# Side chains at the interface of a minibinder and its target

The target was a penicillin-binding C-terminal domain-containing protein from a plant metagenome.

Target sequence: MILSEPRADFLEKGIVYLPFRVENMTILPLYAEIHGKDVTALRPKIGHLHVRVDGNAWSWIHAQTDPIYFSTLPPGVHQVSLELADAAHTVIETQTITLVVP

Starting minibinder: GPLTKEEIRREIVKLLRRYLKDVRIELYDDRLDDKLQVDAYTRNYKLIFVISDDEIQFQWRSRRGPRPAPLTKFKSLREVEEIIKRFQ

Backbone model:
Amino acid sequence: MILSEPRADFLEKGIVYLPFRVENMTILPLYAEIHGKDVTALRPKIGHLHVRVDGNAWSWIHAQTDPIYFSTLPPGVHQVSLELADAAHTVIETQTITLVVP
Amino acid sequence: GPLTKEEIRREIVKLLRRYLKDVRIELYDDRLDDKLQVDAYTRNYKLIFVISDDEIQFQWRSRRGPRPAPLTKFKSLREVEEIIKRFQ
Repeated sequence: MILSEPRADFLEKGIVYLPFRVENMTILPLYAEIHGKDVTALRPKIGHLHVRVDGNAWSWIHAQTDPIYFSTLPPGVHQVSLELADAAHTVIETQTITLVVP
Repeated sequence: GPLTKEEIRREIVKLLRRYLKDVRIELYDDRLDDKLQVDAYTRNYKLIFVISDDEIQFQWRSRRGPRPAPLTKFKSLREVEEIIKRFQ
């Protein structure tokens, strides 16, 4: 999982705009418990992101390729964690970034 | 008694279909965090609801570009209904 730099002009306003790319995996809203276990056998592997902001204050599933996009963070230091998971919700990789909102 | 997370999700889906024309709805179970999620797509918007035991998290974004999408928390389906009406 490769993260681009968050847009600094948005961070000045407490807005997070964080592009990302995942290699050797397709980001789609497909899940074994909903769409059947055969989804886990697809190649390239199917996966999604679990997004967390400031620990467990906010979290959601992001199952699209568009950037991670949300507002509004107050001034200060924040953490955004991206957990890459497969269609069975097994976490493959976690990246945590620290953001400073002026 | 109080509504379950599944019952709350079903009510949100009913509200989305009641007020939003041609809405496409995707449902997710977040087994890591024990939450339910509803994503709703219209021509102009993506709406995201996350249902936990004691609150409903909401965010939205324009489909045509990066616009601010404030994270919001609701404690009632009445608040959810009012926000959905704004996206007609």

All structures here were modeled, and every effect on binding is a prediction rather than a measurement.

## The contacts around target Q64 and Y69

The first mutant, Y41→W + K46→T + R61→D, was predicted to diminish binding greatly relative to the starting design, which remained the baseline. Binder Y41 and K46 had hydrogen-bonded to target Q64, while binder R61 had formed a salt bridge with target D66 and rested against target Y69. The mutant could not be placed reliably. An aspartate might have repelled target D66, but its effect could not be separated from the other replacements.

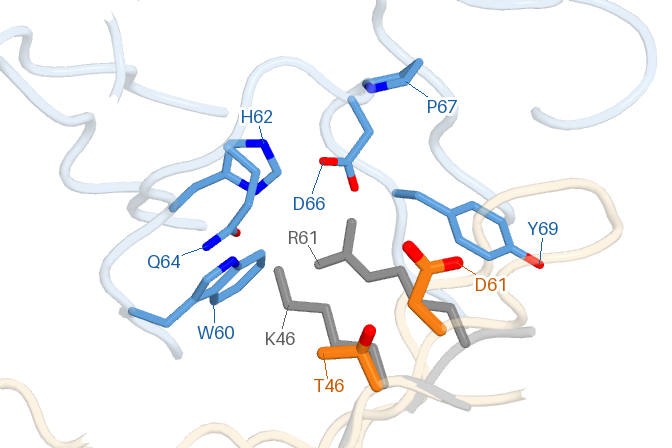
R61→D and K46→T overlaid on the baseline pose near target Q64, D66 and Y69, with old side chains gray, new ones orange and target residues blue. In every panel, a dashed line is a polar contact in that particular model; the description keeps to bonds found in a majority of the models.

With Y41→N + P68→K, predicted affinity decreased sharply. Binder P68 had only grazed target I15, Y69 and S71, and no dependable model showed where the lysine went. The shorter asparagine may have failed to reach target Q64, although either replacement could have been responsible.

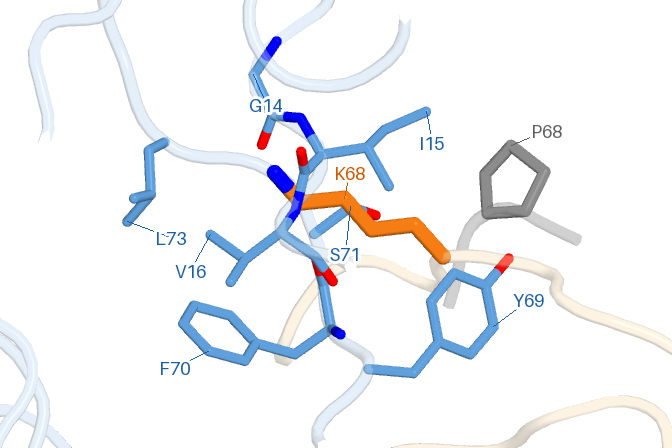
P68→K overlaid on the baseline pose beside target I15, Y69 and S71.

## The loop facing target H50 and H89

D29→Y + R31→P was expected to enhance affinity, and this mutant became the baseline. Binder D29 had made little contact, whereas Y29 formed a backbone hydrogen bond to target H89. Binder R31 had lain against target E33 and H89; proline kept the H89 contact, and neighboring binder D30 gained packing against target H50. Proline restricts the backbone and may have steadied this loop, though neither replacement was tested alone.

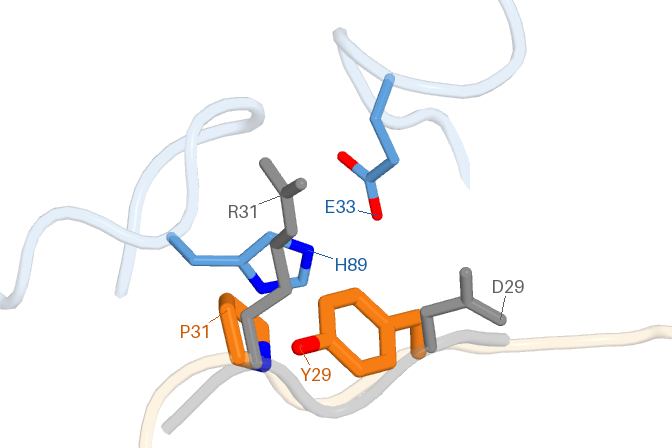
D29→Y and R31→P with target E33 and H89.

The mutant L32→R + Q59→F was predicted to destabilize the complex. Binder L32 had packed against target H50. The arginine instead touched target V91 and formed a salt bridge with target E83, but also approached the like charge of target R52. Meanwhile, binder F59 lost the glutamine's contact with target W60, and binder Q37 stopped packing there too. Offering an aromatic ring to a tryptophan did not guarantee that they would meet.

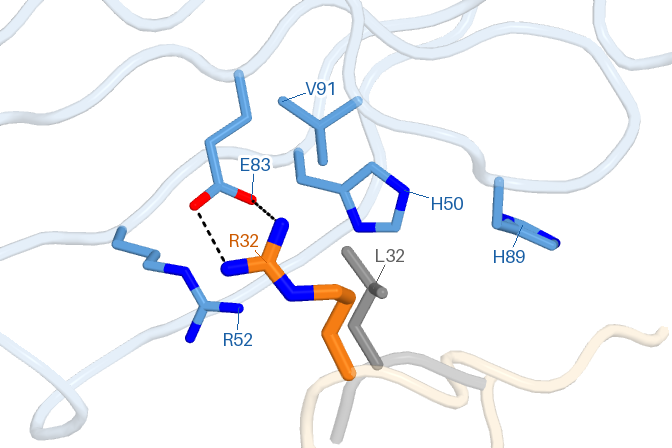
L32→R among target H50, R52, E83 and V91.

## The strands and loops along target W58 to S71

P68→A left predicted affinity essentially unchanged and was not kept. In the baseline, binder P68 lay against target Y69 and F70 and made a backbone hydrogen bond to target S71. Alanine directed both its packing and its backbone hydrogen bond to target Y69, apparently an even trade.

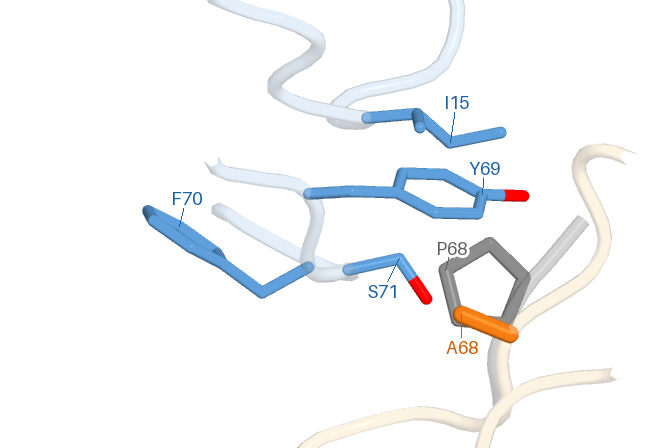
P68→A with target I15, Y69, F70 and S71.

D39→S + Q59→R was expected to reduce affinity severely. Binder D39 had only brushed target Q64, whereas binder Q59 had rested on target W60. No reliable complex emerged to explain the loss. Both phenylalanine and arginine at position 59 had now appeared in unfavorable mutants, suggesting that glutamine suited this site, although each came with another replacement.

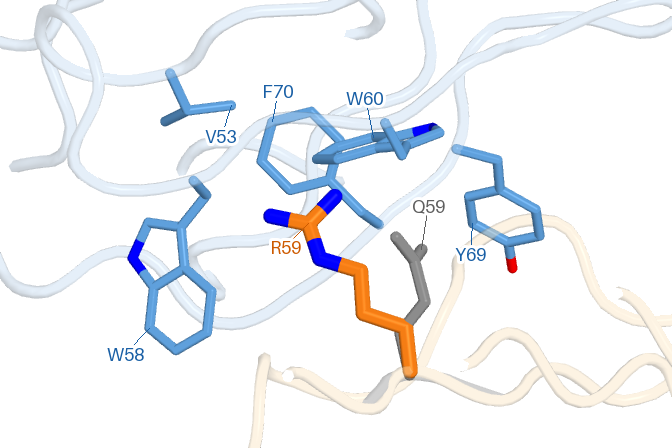
Q59→R overlaid on the baseline pose near target W58, W60 and F70.

Predicted affinity decreased with P66→V + R67→Y + A69→V. Binder V66 gained packing against target F10, I15 and Y69, and V69 preserved a backbone hydrogen bond to target S71. Binder Y67 removed a positive charge near target K13 but gave up the arginine's packing on target I15. The salt bridge from binder R61 to target D66 also disappeared, as did the backbone bond from binder P68 to target S71. These losses may have outweighed the new hydrophobic contact.

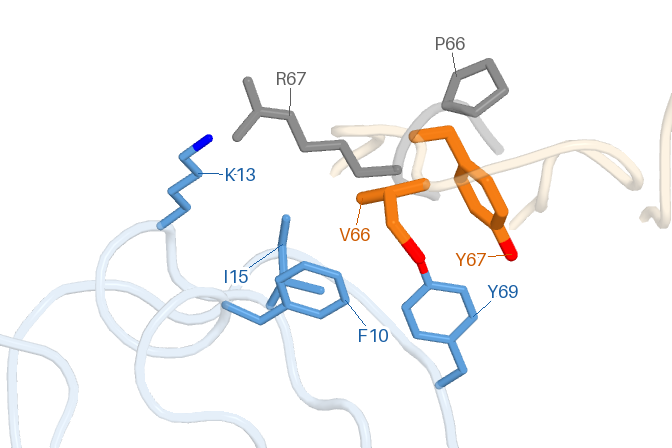
P66→V and R67→Y with target F10, K13, I15 and Y69.

## The surface spanning target H50, W58 and Y69

D30→A + L32→V + D39→Y was predicted to destabilize the complex greatly. Binder D30 had hydrogen-bonded to target H50 and packed against target H50 and I61, with binder L32 also touching that histidine. Alanine cannot supply a side-chain hydrogen bond, and tyrosine might have crowded target Q64. Both explanations remained tentative because the mutant's placement was uncertain.

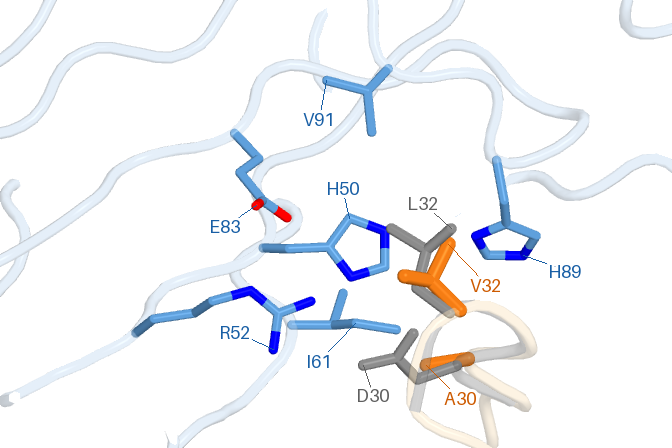
L32→V and D30→A overlaid on the baseline pose near target H50, R52 and I61.

For E26→A + Q57→R + P70→R, predicted affinity decreased steeply. Binder Q57 had lain against target W58 while hydrogen-bonding to the backbone of target S59. Binder P70 had contacted target T72, and binder E26 had been peripheral. The longer arginine may have been unable to reproduce the glutamine's fit, but there was no trustworthy arrangement to confirm this.

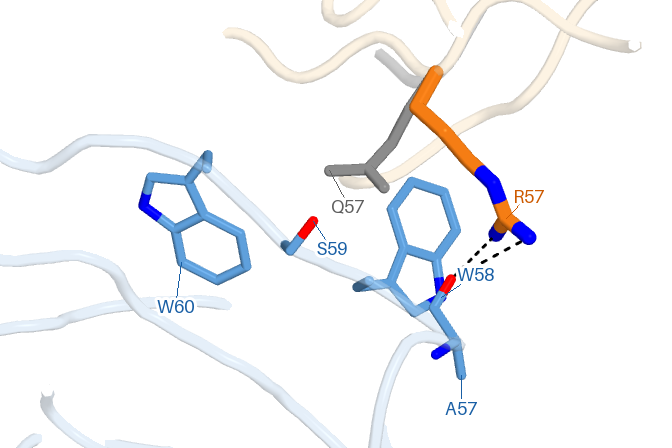
Q57→R with target A57, W58, S59 and W60.

L32→R + Y41→F + P68→A was predicted to boost binding, and all three replacements entered the baseline. Binder R32 again paired with target E83 despite nearby target R52. Binder F41 packed against target Q64 in place of the tyrosine's hydrogen bond, and binder A68 retained contact with target Y69. Elsewhere, binder E26 met target P29, binder I48 met target W60, and binder D33 hydrogen-bonded to target N56. No single replacement could be credited, but the result pointed to Q59→F as the likelier liability in the earlier R32 mutant.

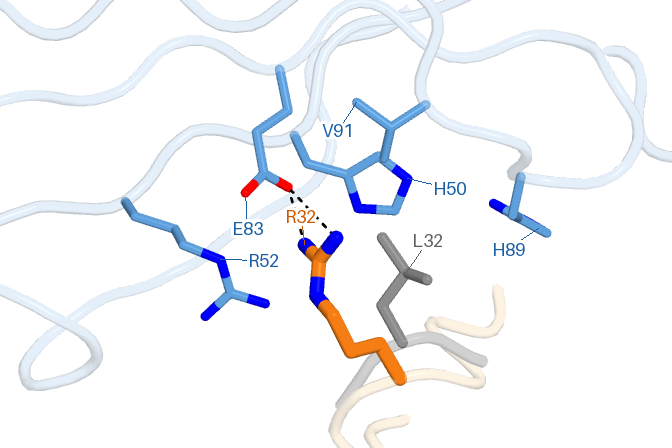
L32→R beside target H50, R52 and E83.

P31→A + R61→F + S62→D was expected to reduce affinity greatly. Binder A31 still touched target H89. Binder F61 kept the packing against target Y69 but lost the arginine's hydrogen bond to that residue's backbone, while binder D62 hardly reached the target. Hydrogen bonds from binder P66 to target Y69 and from binder D33 to target N56 also vanished. New packing by binder residues 28 to 30 apparently could not compensate.

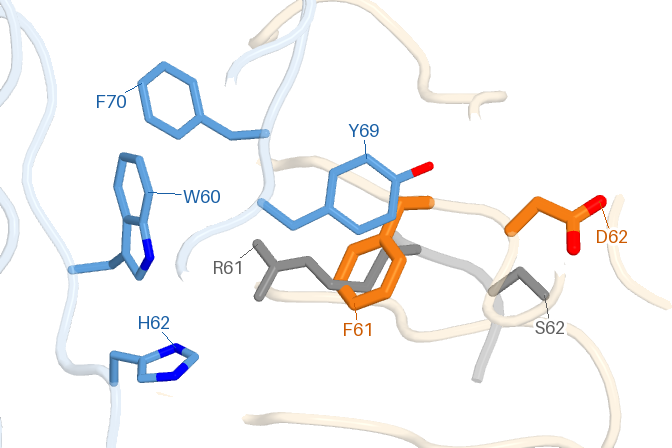
R61→F and S62→D with target W60, H62, Y69 and F70.

## The strand beside target Y31 and I61

With Y28→H alone, predicted affinity increased, giving a new baseline. Binder Y28 had packed against target P29, Y31 and I61. Histidine kept the Y31 and I61 contacts and added a hydrogen bond to target Y31, while binder Y29 settled against target E33. The smaller ring, whose nitrogens can donate or accept hydrogen bonds, seemed to suit this partly polar site.

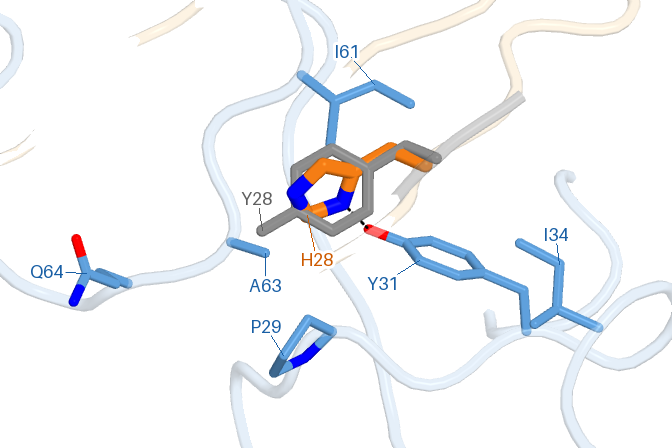
Y28→H with target P29, Y31 and I61.

H28→Y + P70→L was predicted to diminish binding. The restored tyrosine spread across target P29, Y31, I61 and A63 but lacked the hydrogen bond, and binder Y29 lost its contact with target E33. Binder position 70 scarcely met the target as either proline or leucine. This supported the inference that histidine's polar contact was worth more than broader packing.

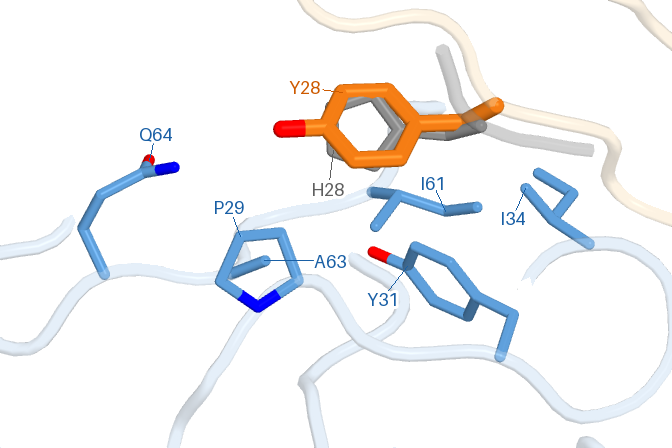
H28→Y with target P29, Y31, I61 and A63.

## The regions near target F10, W58 and H89

The mutant E55→Q + P66→L + K73→R was predicted to stabilize the complex and was carried forward as the baseline. Binder L66 kept the backbone hydrogen bond to target Y69 and nestled against target F10, Y17 and Y69, an aromatic patch suited to a hydrophobic side chain. Binder R73 stayed against target W58 and added a hydrogen bond to the backbone of target A57. Binder position 55 made no lasting contact before or after, so the other two replacements were the more plausible contributors.

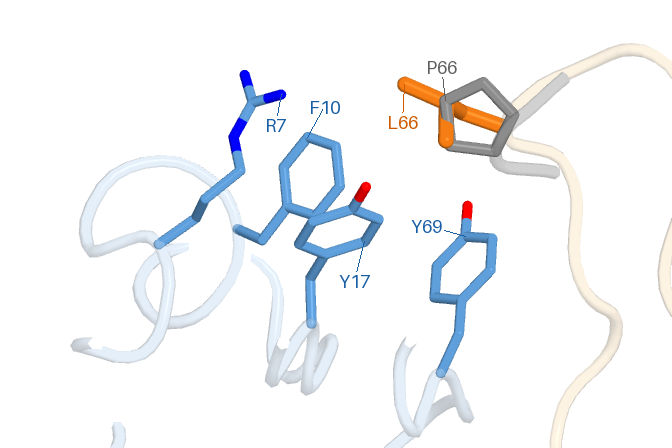
P66→L with target R7, F10, Y17 and Y69.

P31→Y was expected to reduce affinity. The tyrosine touched target E33 as well as H89, but neighboring binder D30 lost its salt bridge with target R52 while gaining contact with target H89. Proline may therefore have mattered for shaping the loop and positioning the aspartate.

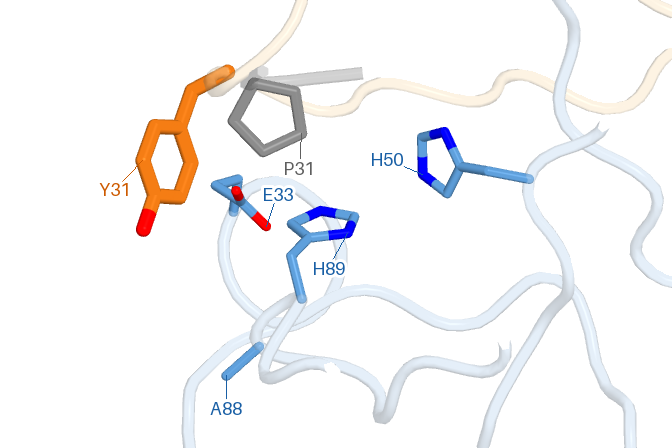
P31→Y with target E33, H50, A88 and H89.

A large decrease in predicted affinity followed L27→N. Binder L27 had only skimmed target Y31 and I34, and the mutant had no convincing placement, so the contacts did not explain the result. The leucine may have supported the binder's own fold, since asparagine is polar and generally less suited to a strand.

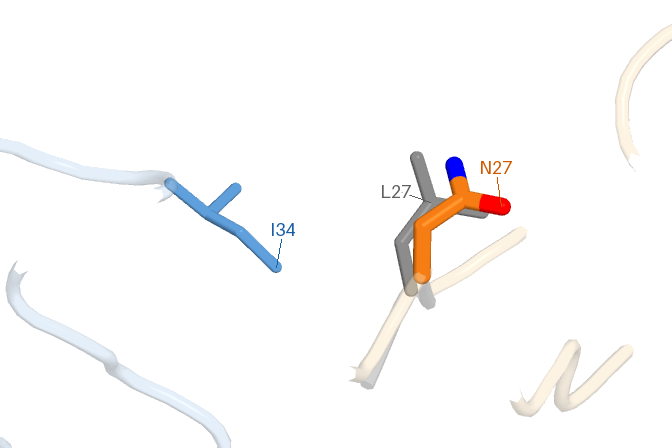
L27→N overlaid on the baseline pose near target I34.

D33→E + L66→K + R73→P was predicted to diminish binding. Binder E33 preserved the salt bridge with target R52. Binder K66 paired with target D9 and still touched target F10, but left target Y17 and Y69. Binder P73 lost the contacts with target A57 and W58. Binder V50 also came off target W60, and binder Q57 and R61 lost hydrogen bonds to the target backbone. The new charge pair apparently did not repay these losses.

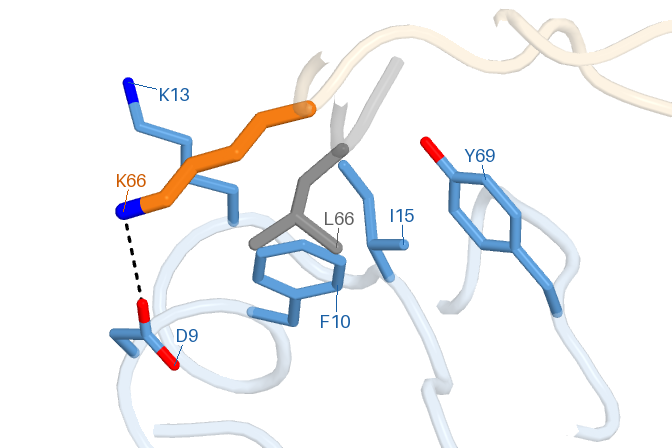
L66→K near target D9, F10 and Y69, with the old binder overlaid on the new pose.

## What the target wants from a binder

The best design carried Y28→H + D29→Y + R31→P + L32→R + Y41→F + E55→Q + P66→L + P68→A + K73→R. It was expected to enhance affinity greatly over the start, and its interface was modeled with confidence.

Final minibinder: GPLTKEEIRREIVKLLRRYLKDVRIELHYDPRDDKLQVDAFTRNYKLIFVISDDQIQFQWRSRRGLRAAPLTRFKSLREVEEIIKRFQ

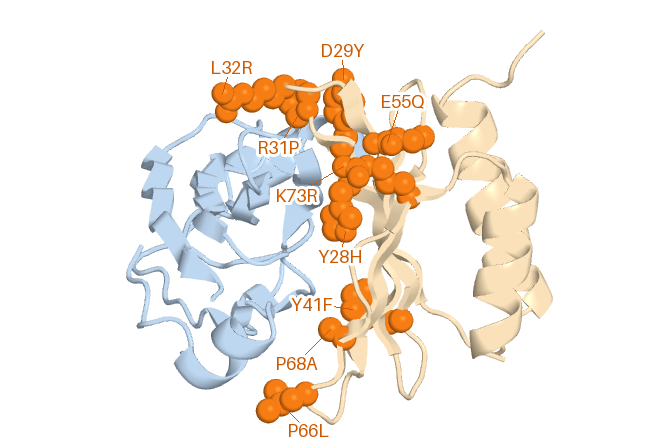
The final complex, with the target pale blue, the binder pale orange and side chains that differ from the start as orange spheres.

The predictions favored a binder that covered target W58, W60 and I61 with aliphatic side chains (I48, V50 and L71) and glutamines (Q37, Q57 and Q59), with binder Q37, Q57 and R73 also hydrogen-bonding to the target backbone. Around target F10, Y17 and Y69, they favored designs with leucine at binder position 66, alongside an arginine at 61 that reached target D66.

Elsewhere, the predictions favored histidine at binder position 28 for its hydrogen bond to target Y31, and proline at 31 against target H89. These choices, along with keeping binder L27, had direct support from single replacements. The favored loop also matched charges, with binder D30 and D33 facing target R52 and binder R32 facing target E83.

The predictions argued against asparagine at binder position 27 and tyrosine at 28 or 31. Less certainly, because the replacements came in groups, they discouraged giving up binder D30, Q57, Q59 or R61, or putting proline at 73. Extra packing or a new salt bridge often failed to raise predicted affinity when established contacts were lost with it.